Engineer: The site on this tick transposon protein mixes greasy side chains, which favor burial, with polar groups that need hydrogen-bond partners once water is displaced. How does a 69-residue minibinder satisfy both?

The target: MYYPPPHKPLNREDAVAWRQLQNNSFSCLYILHLFHPAQYPSYCLYCGANPTVYHCTWECPQPQGYRPIPSPSHSSWETALTSSEPQEQRRLIQRARGVARPNGALN

The starting binder: SLEAAIRESRRILRRLPPTSEAYSLMRAFIRASEEFRRATKYGTEAERERVGDRAVDIFFRYQNALANQ

Predicted complex (target, then binder):
């Protein structure tokens, strides 16, 4: 799947984060736990499910500080990642960081 | 699981430009993940931790390389 480059109004850190999200390469507990199981739990700290980027950012029914996404699906997640609008990109990036940081994923 | 992560990493690798830094780092991440699997099975706890630290470091370098594509 091809994603367009980040829109020019994104700052450097946001452009990096956007590309990481599009490539399923954003930091999450799932990856960190695989290599450091004593330091990182294997579950989402909010709801107990598998703590992938998709789950923590999009699917989770109990995100701390964010409204749950209504009727979440992999399809709607992939559609959100095709956005070319900088405001939409920034909102999703802010959400991804906001759920990753309290879960202890380093970013 | 580690096996699922390796499968996904190979899927990602197939879509990266082969001449890119991100490609080289993802290949290195896959190799480090396979070493981690072996160290978990046959190595000491210290060996497992060192290889795991390396794998995570390579993954972070891969993440940063995506910004330069």
């Amino acid at each position: 799947m091809y994603y367009p480059p980040p829109h020019k109004p994104l700052n450097r850190e946001d452009a990096v984060a956007w590309r990481q999200l599009q490539n399923n390469s954003f930091s999450c507990l799932y990856i960190l736990h695989l290599f450091h199981p004593a330091q990182y739990p294997s579950y989402c700290l909010y709801c107990g499910a598998n703590p992938t980027v998709y789950h923590c950012t999009w699917e989770c029914p109990q995100p701390q500080g964010y409204r749950p996404i209504p009727s979440p699906s992999h399809s709607s997640w992939e559609t959100a990642l095709t956005s070319s609008e900088p405001q939409e990109q920034r909102r999703l990036i802010q959400r991804a960081r906001g759920v990753a940081r309290p879960n202890g994923a380093l970013n | 699981s580690l096996e699922a992560a390796i499968r996904e990493s190979r899927r990602i690798l197939r879509r990266l430009p082969p001449t890119s830094e991100a490609y080289s780092l993802m290949r290195a991440f896959i190799r480090a993940s396979e070493e981690f699997r072996r160290a978990t099975k046959y190595g000491t706890e210290a060996e497992r931790e060192r290889v795991g630290d390396r794998a995570v470091d390579i993954f972070f370098r891969y993440q940063n390389a995506l910004a330069n594509q």

Analyst: Its three helices gather around target F35, while helix 3 also runs along the polar stretch from target Q20 to S27. Every structure and outcome here is a computed prediction, with no laboratory measurement behind it.

Engineer: Binder A67, in helix 3, rests against target V16. Evaluate the effect of A67L on affinity.

Analyst: Predicted affinity increases, and this mutant becomes the incumbent. Leucine keeps target V16 and adds R12 and A15, probably covering nonpolar surface beyond alanine's reach.

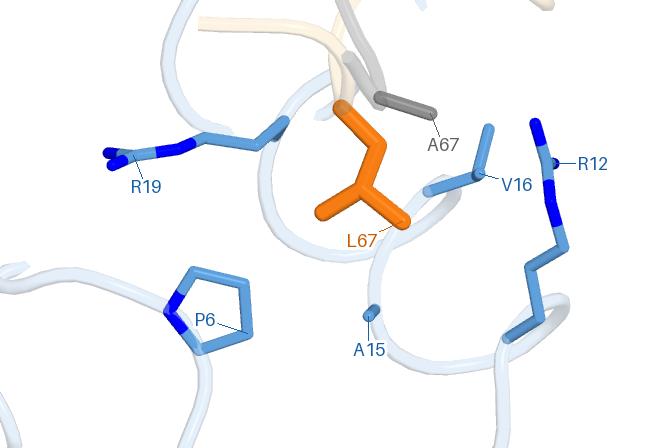
A67L beside target R12, A15 and V16, with the old side chain gray, the new one orange and target residues blue. The close-ups each come from a single predicted structure, whose polar contacts are dashed; some don't hold up in repeat predictions, and the text doesn't count them.

Engineer: Binder A4 in helix 1 grazes target Y30, and D53 in helix 3 hydrogen-bonds to target H36. Explain what A4Q/D53S does to binding.

Analyst: It severely impairs predicted binding, leaving no reliable pose. Serine may be too short to reach the histidine, but either replacement could be responsible.

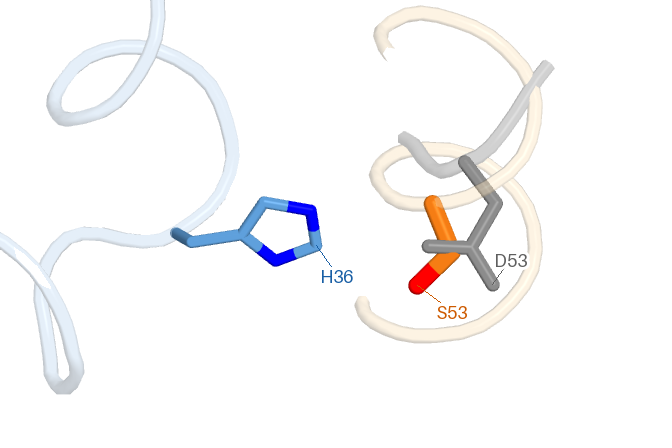
D53S beside target H36.

Engineer: In binder helix 3, F60 contacts target C28, and L66 lies against target R19, Q20 and N23. Does F60Y/L66F reduce binding?

Analyst: Yes, it reduces modelled binding. The tyrosine still meets target C28, while the phenylalanine keeps R19 and N23 but loses Q20. Helix 1 contacts also rearrange, suggesting that the added bulk shifts the binder.

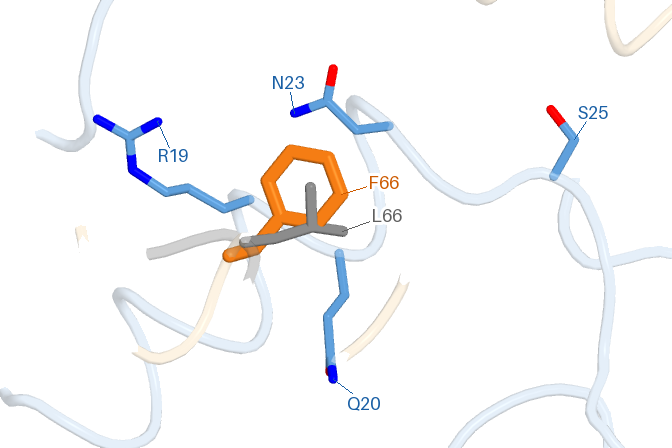
L66F beside target R19, Q20, N23 and S25.

Engineer: Binder A39, in helix 2, has no persistent target contact. What is the net effect of A39V?

Analyst: A net loss in predicted binding. Valine finds no partner either, and binder F60 loses target C28. The local contacts don't explain the result.

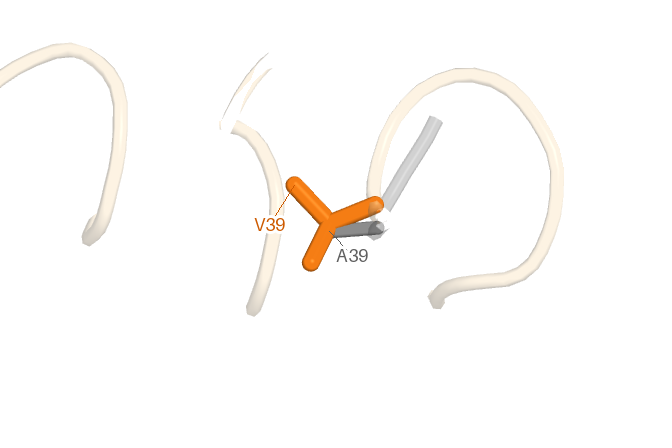
A39V, with no target residue near enough to draw.

Engineer: Binder R15 in helix 1 brushes target Y3, Q22 and N23, and F29 in helix 2 presses on target F35. Evaluate R15Q/F29L.

Analyst: Computed affinity decreases sharply, and the binder cannot be placed with confidence. Losing an aromatic partner for target F35 is a plausible cause, though the arginine's removal may matter too.

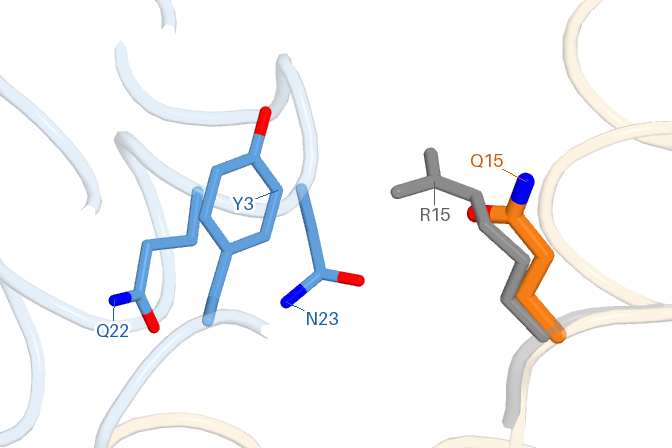
R15Q, laid onto the earlier design's pose, beside target Y3, Q22 and N23.

Engineer: Binder A5 in helix 1 just reaches target Y30 and L34, and the terminal Q69 leans on target R19. Explain what A5Q/Q69H does.

Analyst: It enhances predicted binding, and both replacements join the incumbent. Q5 lies against target Y30, I31 and L34, while H69 only skims R19. Glutamine's methylenes may cover that hydrophobic patch while its amide stays solvated, but neither replacement is tested alone.

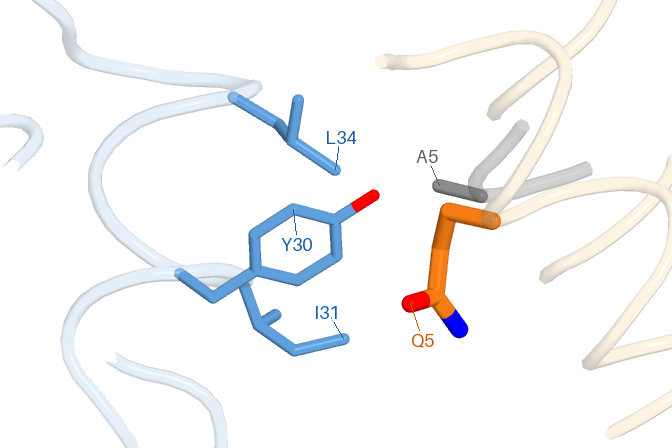
A5Q beside target Y30, I31 and L34.

Engineer: Binder Q63, in helix 3, touches target Q20 and hydrogen-bonds with Q20, S27 and the S25 backbone. Does Q63P reduce binding?

Analyst: Yes, predicted binding falls. Proline retains only the packing against target Q20, and binder E8 and Y62 lose their hydrogen bonds too. Proline cannot donate a hydrogen bond and probably distorts the helix.

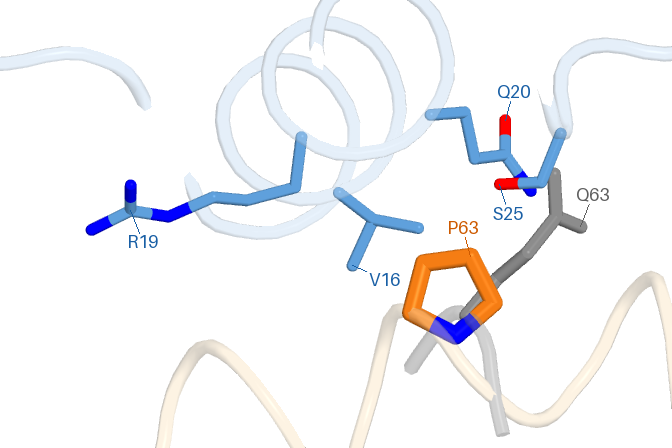
Q63P, with the old binder laid onto the new pose, beside target V16, R19, Q20 and S25.

Engineer: Binder L66 still sits against target R19, Q20 and N23. What is the net effect of L66F alone?

Analyst: A large net loss in computed binding, with no dependable pose. The ring probably fits poorly where leucine sits. It may also account for the F60Y/L66F loss, although that was milder and arose in an earlier incumbent.

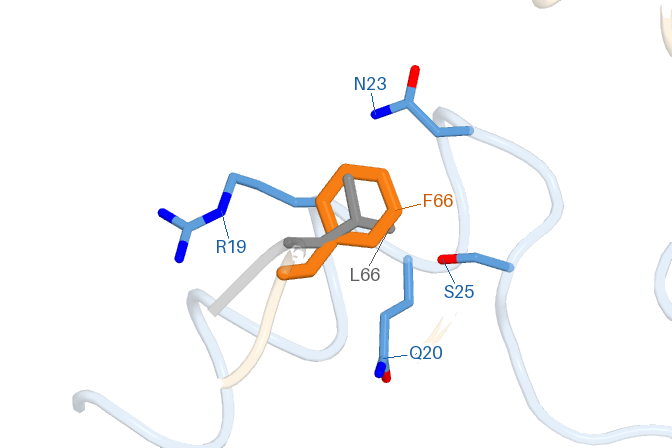
L66F beside target R19, Q20, N23 and S25.

Engineer: In binder helix 1, A4 grazes target Y30, and I12 lightly touches target N23, N24 and S25. Evaluate A4K/I12A.

Analyst: Predicted affinity decreases steeply, and no convincing complex emerges. Alanine might remove packing that supports helix 1, or position 4 might resist long side chains, which would also fit A4Q/D53S.

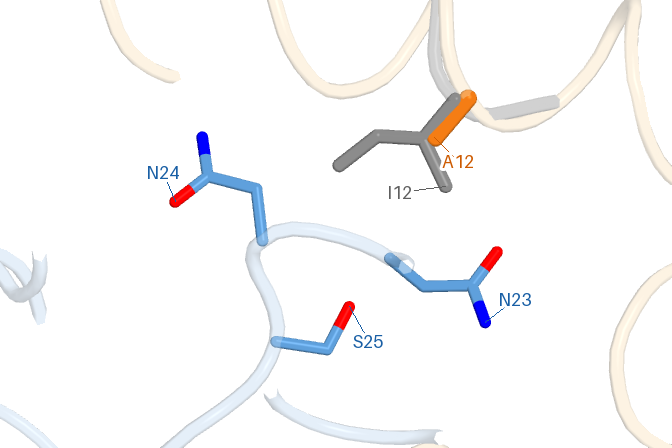
I12A, laid onto the earlier design's pose, beside target N23, N24 and S25.

Engineer: Explain what L66T does, given that this binder leucine covers target R19, Q20 and N23.

Analyst: It greatly impairs modelled binding, and the placement becomes uncertain. Threonine is shorter, more polar and less suited to helices. Since the larger phenylalanine also loses, leucine's size and shape seem to matter.

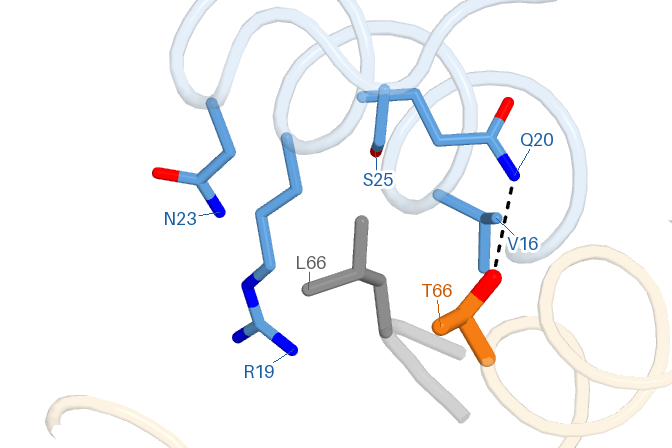
L66T beside target V16, R19, Q20, N23 and S25.

Engineer: Binder R15 now only brushes target Q22. Does R15L reduce binding?

Analyst: Yes, it is predicted to reduce it greatly. Leucine makes no lasting target contact, and so small a contact change doesn't explain the drop. It does caution against blaming the R15Q/F29L result on F29L alone.

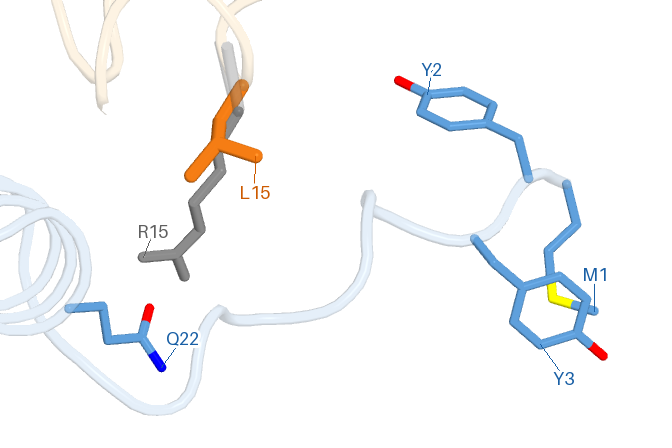
R15L beside target M1, Y2, Y3 and Q22.

Engineer: Binder P17, in a loop, has no regular target partner, and V56 in helix 3 touches target F35. What is the net effect of P17A/V56I?

Analyst: A net gain in predicted binding, so this mutant becomes the incumbent. A17 stays off the interface, while I56 contacts target L32, F35 and H36. The extra carbon plausibly fills space there, though the loop replacement may contribute.

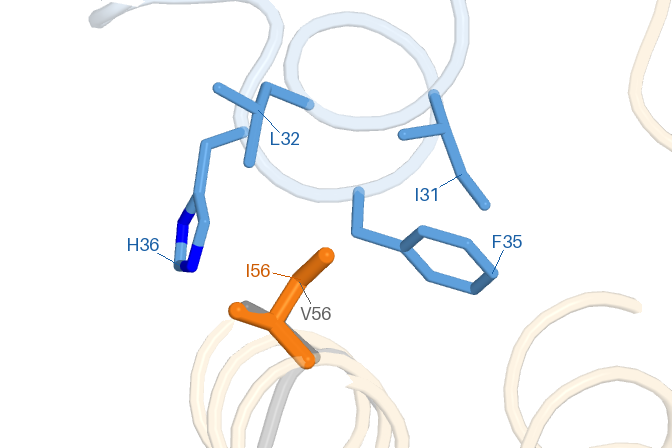
V56I beside target I31, L32, F35 and H36.

Engineer: Binder I12 skims target N23, N24 and S25. Evaluate the effect of I12Y on affinity.

Analyst: Expected affinity decreases sharply. Tyrosine settles against target N23 and N24, but binder Q5, F29 and F60 lose target Y30, I31 and L32, respectively. The ring may wedge the binder away from the hydrophobic patch.

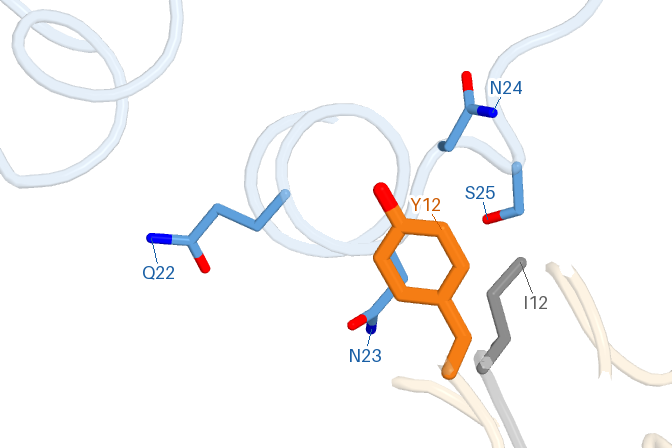
I12Y beside target Q22, N23, N24 and S25.

Engineer: Binder I56 contacts target L32, F35 and H36, and binder Q63 hydrogen-bonds with target Q20, S25 and S27. Explain what I56V/Q63R does.

Analyst: It impairs predicted binding. Valine keeps only target F35, and arginine bonds to Q20 but to neither serine. Both thinner packing and lost hydrogen bonds could contribute.

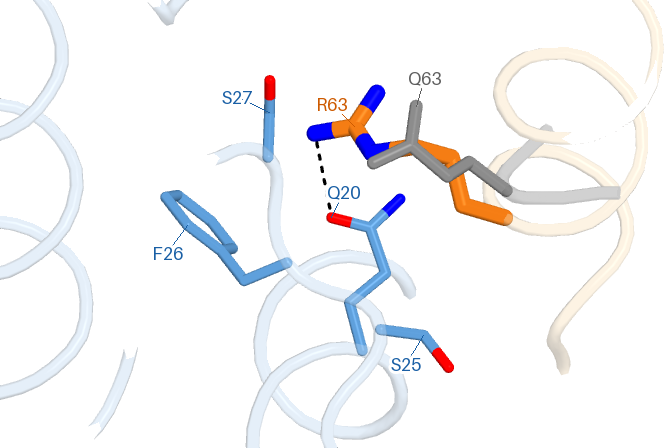
Q63R beside target Q20, S25, F26 and S27.

Engineer: Binder F36 in helix 2 meets target L34 and F35, and F59 in helix 3 meets target S25 and I31. Does F36M/F59S reduce binding?

Analyst: Yes, computed binding drops severely, with no trustworthy pose. Removing two rings probably strips hydrophobic cover and may weaken the binder's own core, but their shares can't be separated.

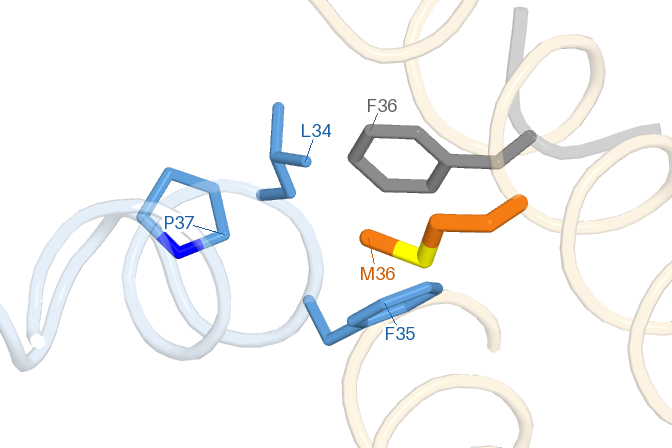
F36M beside target L34, F35 and P37.

Engineer: Binder F29 lies against target I31 and F35. What is the net effect of F29E?

Analyst: A large net loss in predicted binding, and the binder has no well-defined placement. Glutamate would put a charge against nonpolar side chains, likely paying to shed water with nothing in return.

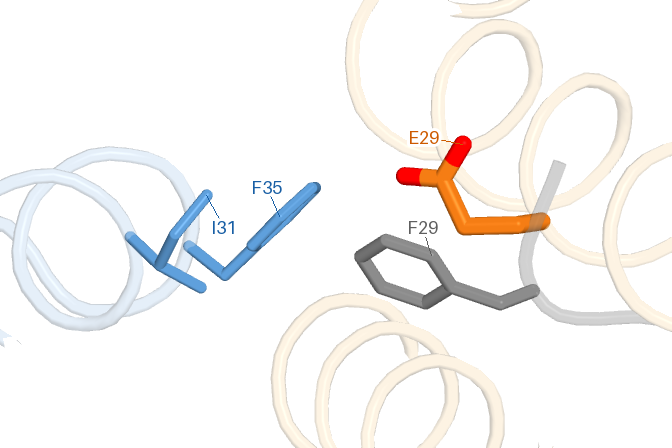
F29E beside target I31 and F35.

Engineer: Which design comes out best overall?

Analyst: The incumbent carrying A5Q/P17A/V56I/A67L/Q69H. Its predicted binding is far better than the starting binder's, and its interface is modelled with confidence.

Its sequence: SLEAQIRESRRILRRLAPTSEAYSLMRAFIRASEEFRRATKYGTEAERERVGDRAIDIFFRYQNALLNH

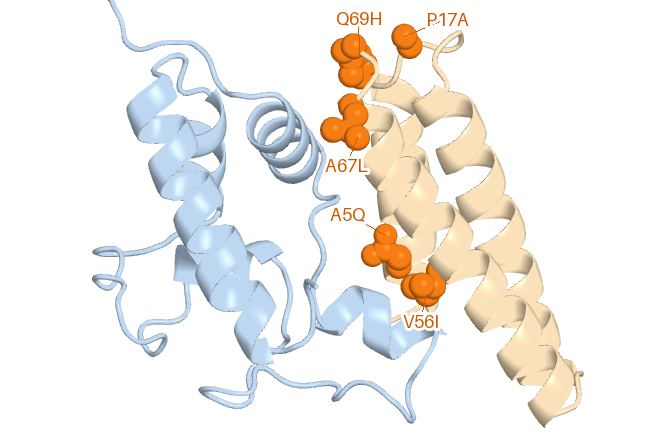
The final complex, with the target pale blue, the binder pale orange and side chains that differ from the start as orange spheres.

Engineer: What does this target want from a binder?

Analyst: The predictions favor a hydrophobic enclosure for target I31, L32, L34 and F35, built from binder L2, I56 and the aromatics F29, F36, F59 and F60, with Q5 alongside. Further along helix 3, they favor leucine at 66, against target R19 and Q20, and at 67, against target R12 and V16.

The polar groups get matching partners: binder Q63 for target Q20, S25 and S27, binder Y62 for S25, binder E8 for N24 and binder D53 for H36. Some of these are never varied alone, so their individual worth is uncertain.

Each predicted gain includes a modestly longer, uncharged side chain reaching nearby nonpolar surface. The predictions disfavor negative charge at binder position 29, proline at 63, tyrosine at 12, phenylalanine or threonine at 66, and removing the rings at 36 and 59 together. They also favor keeping binder R15 and A39, so a position with little target contact is not automatically free to change.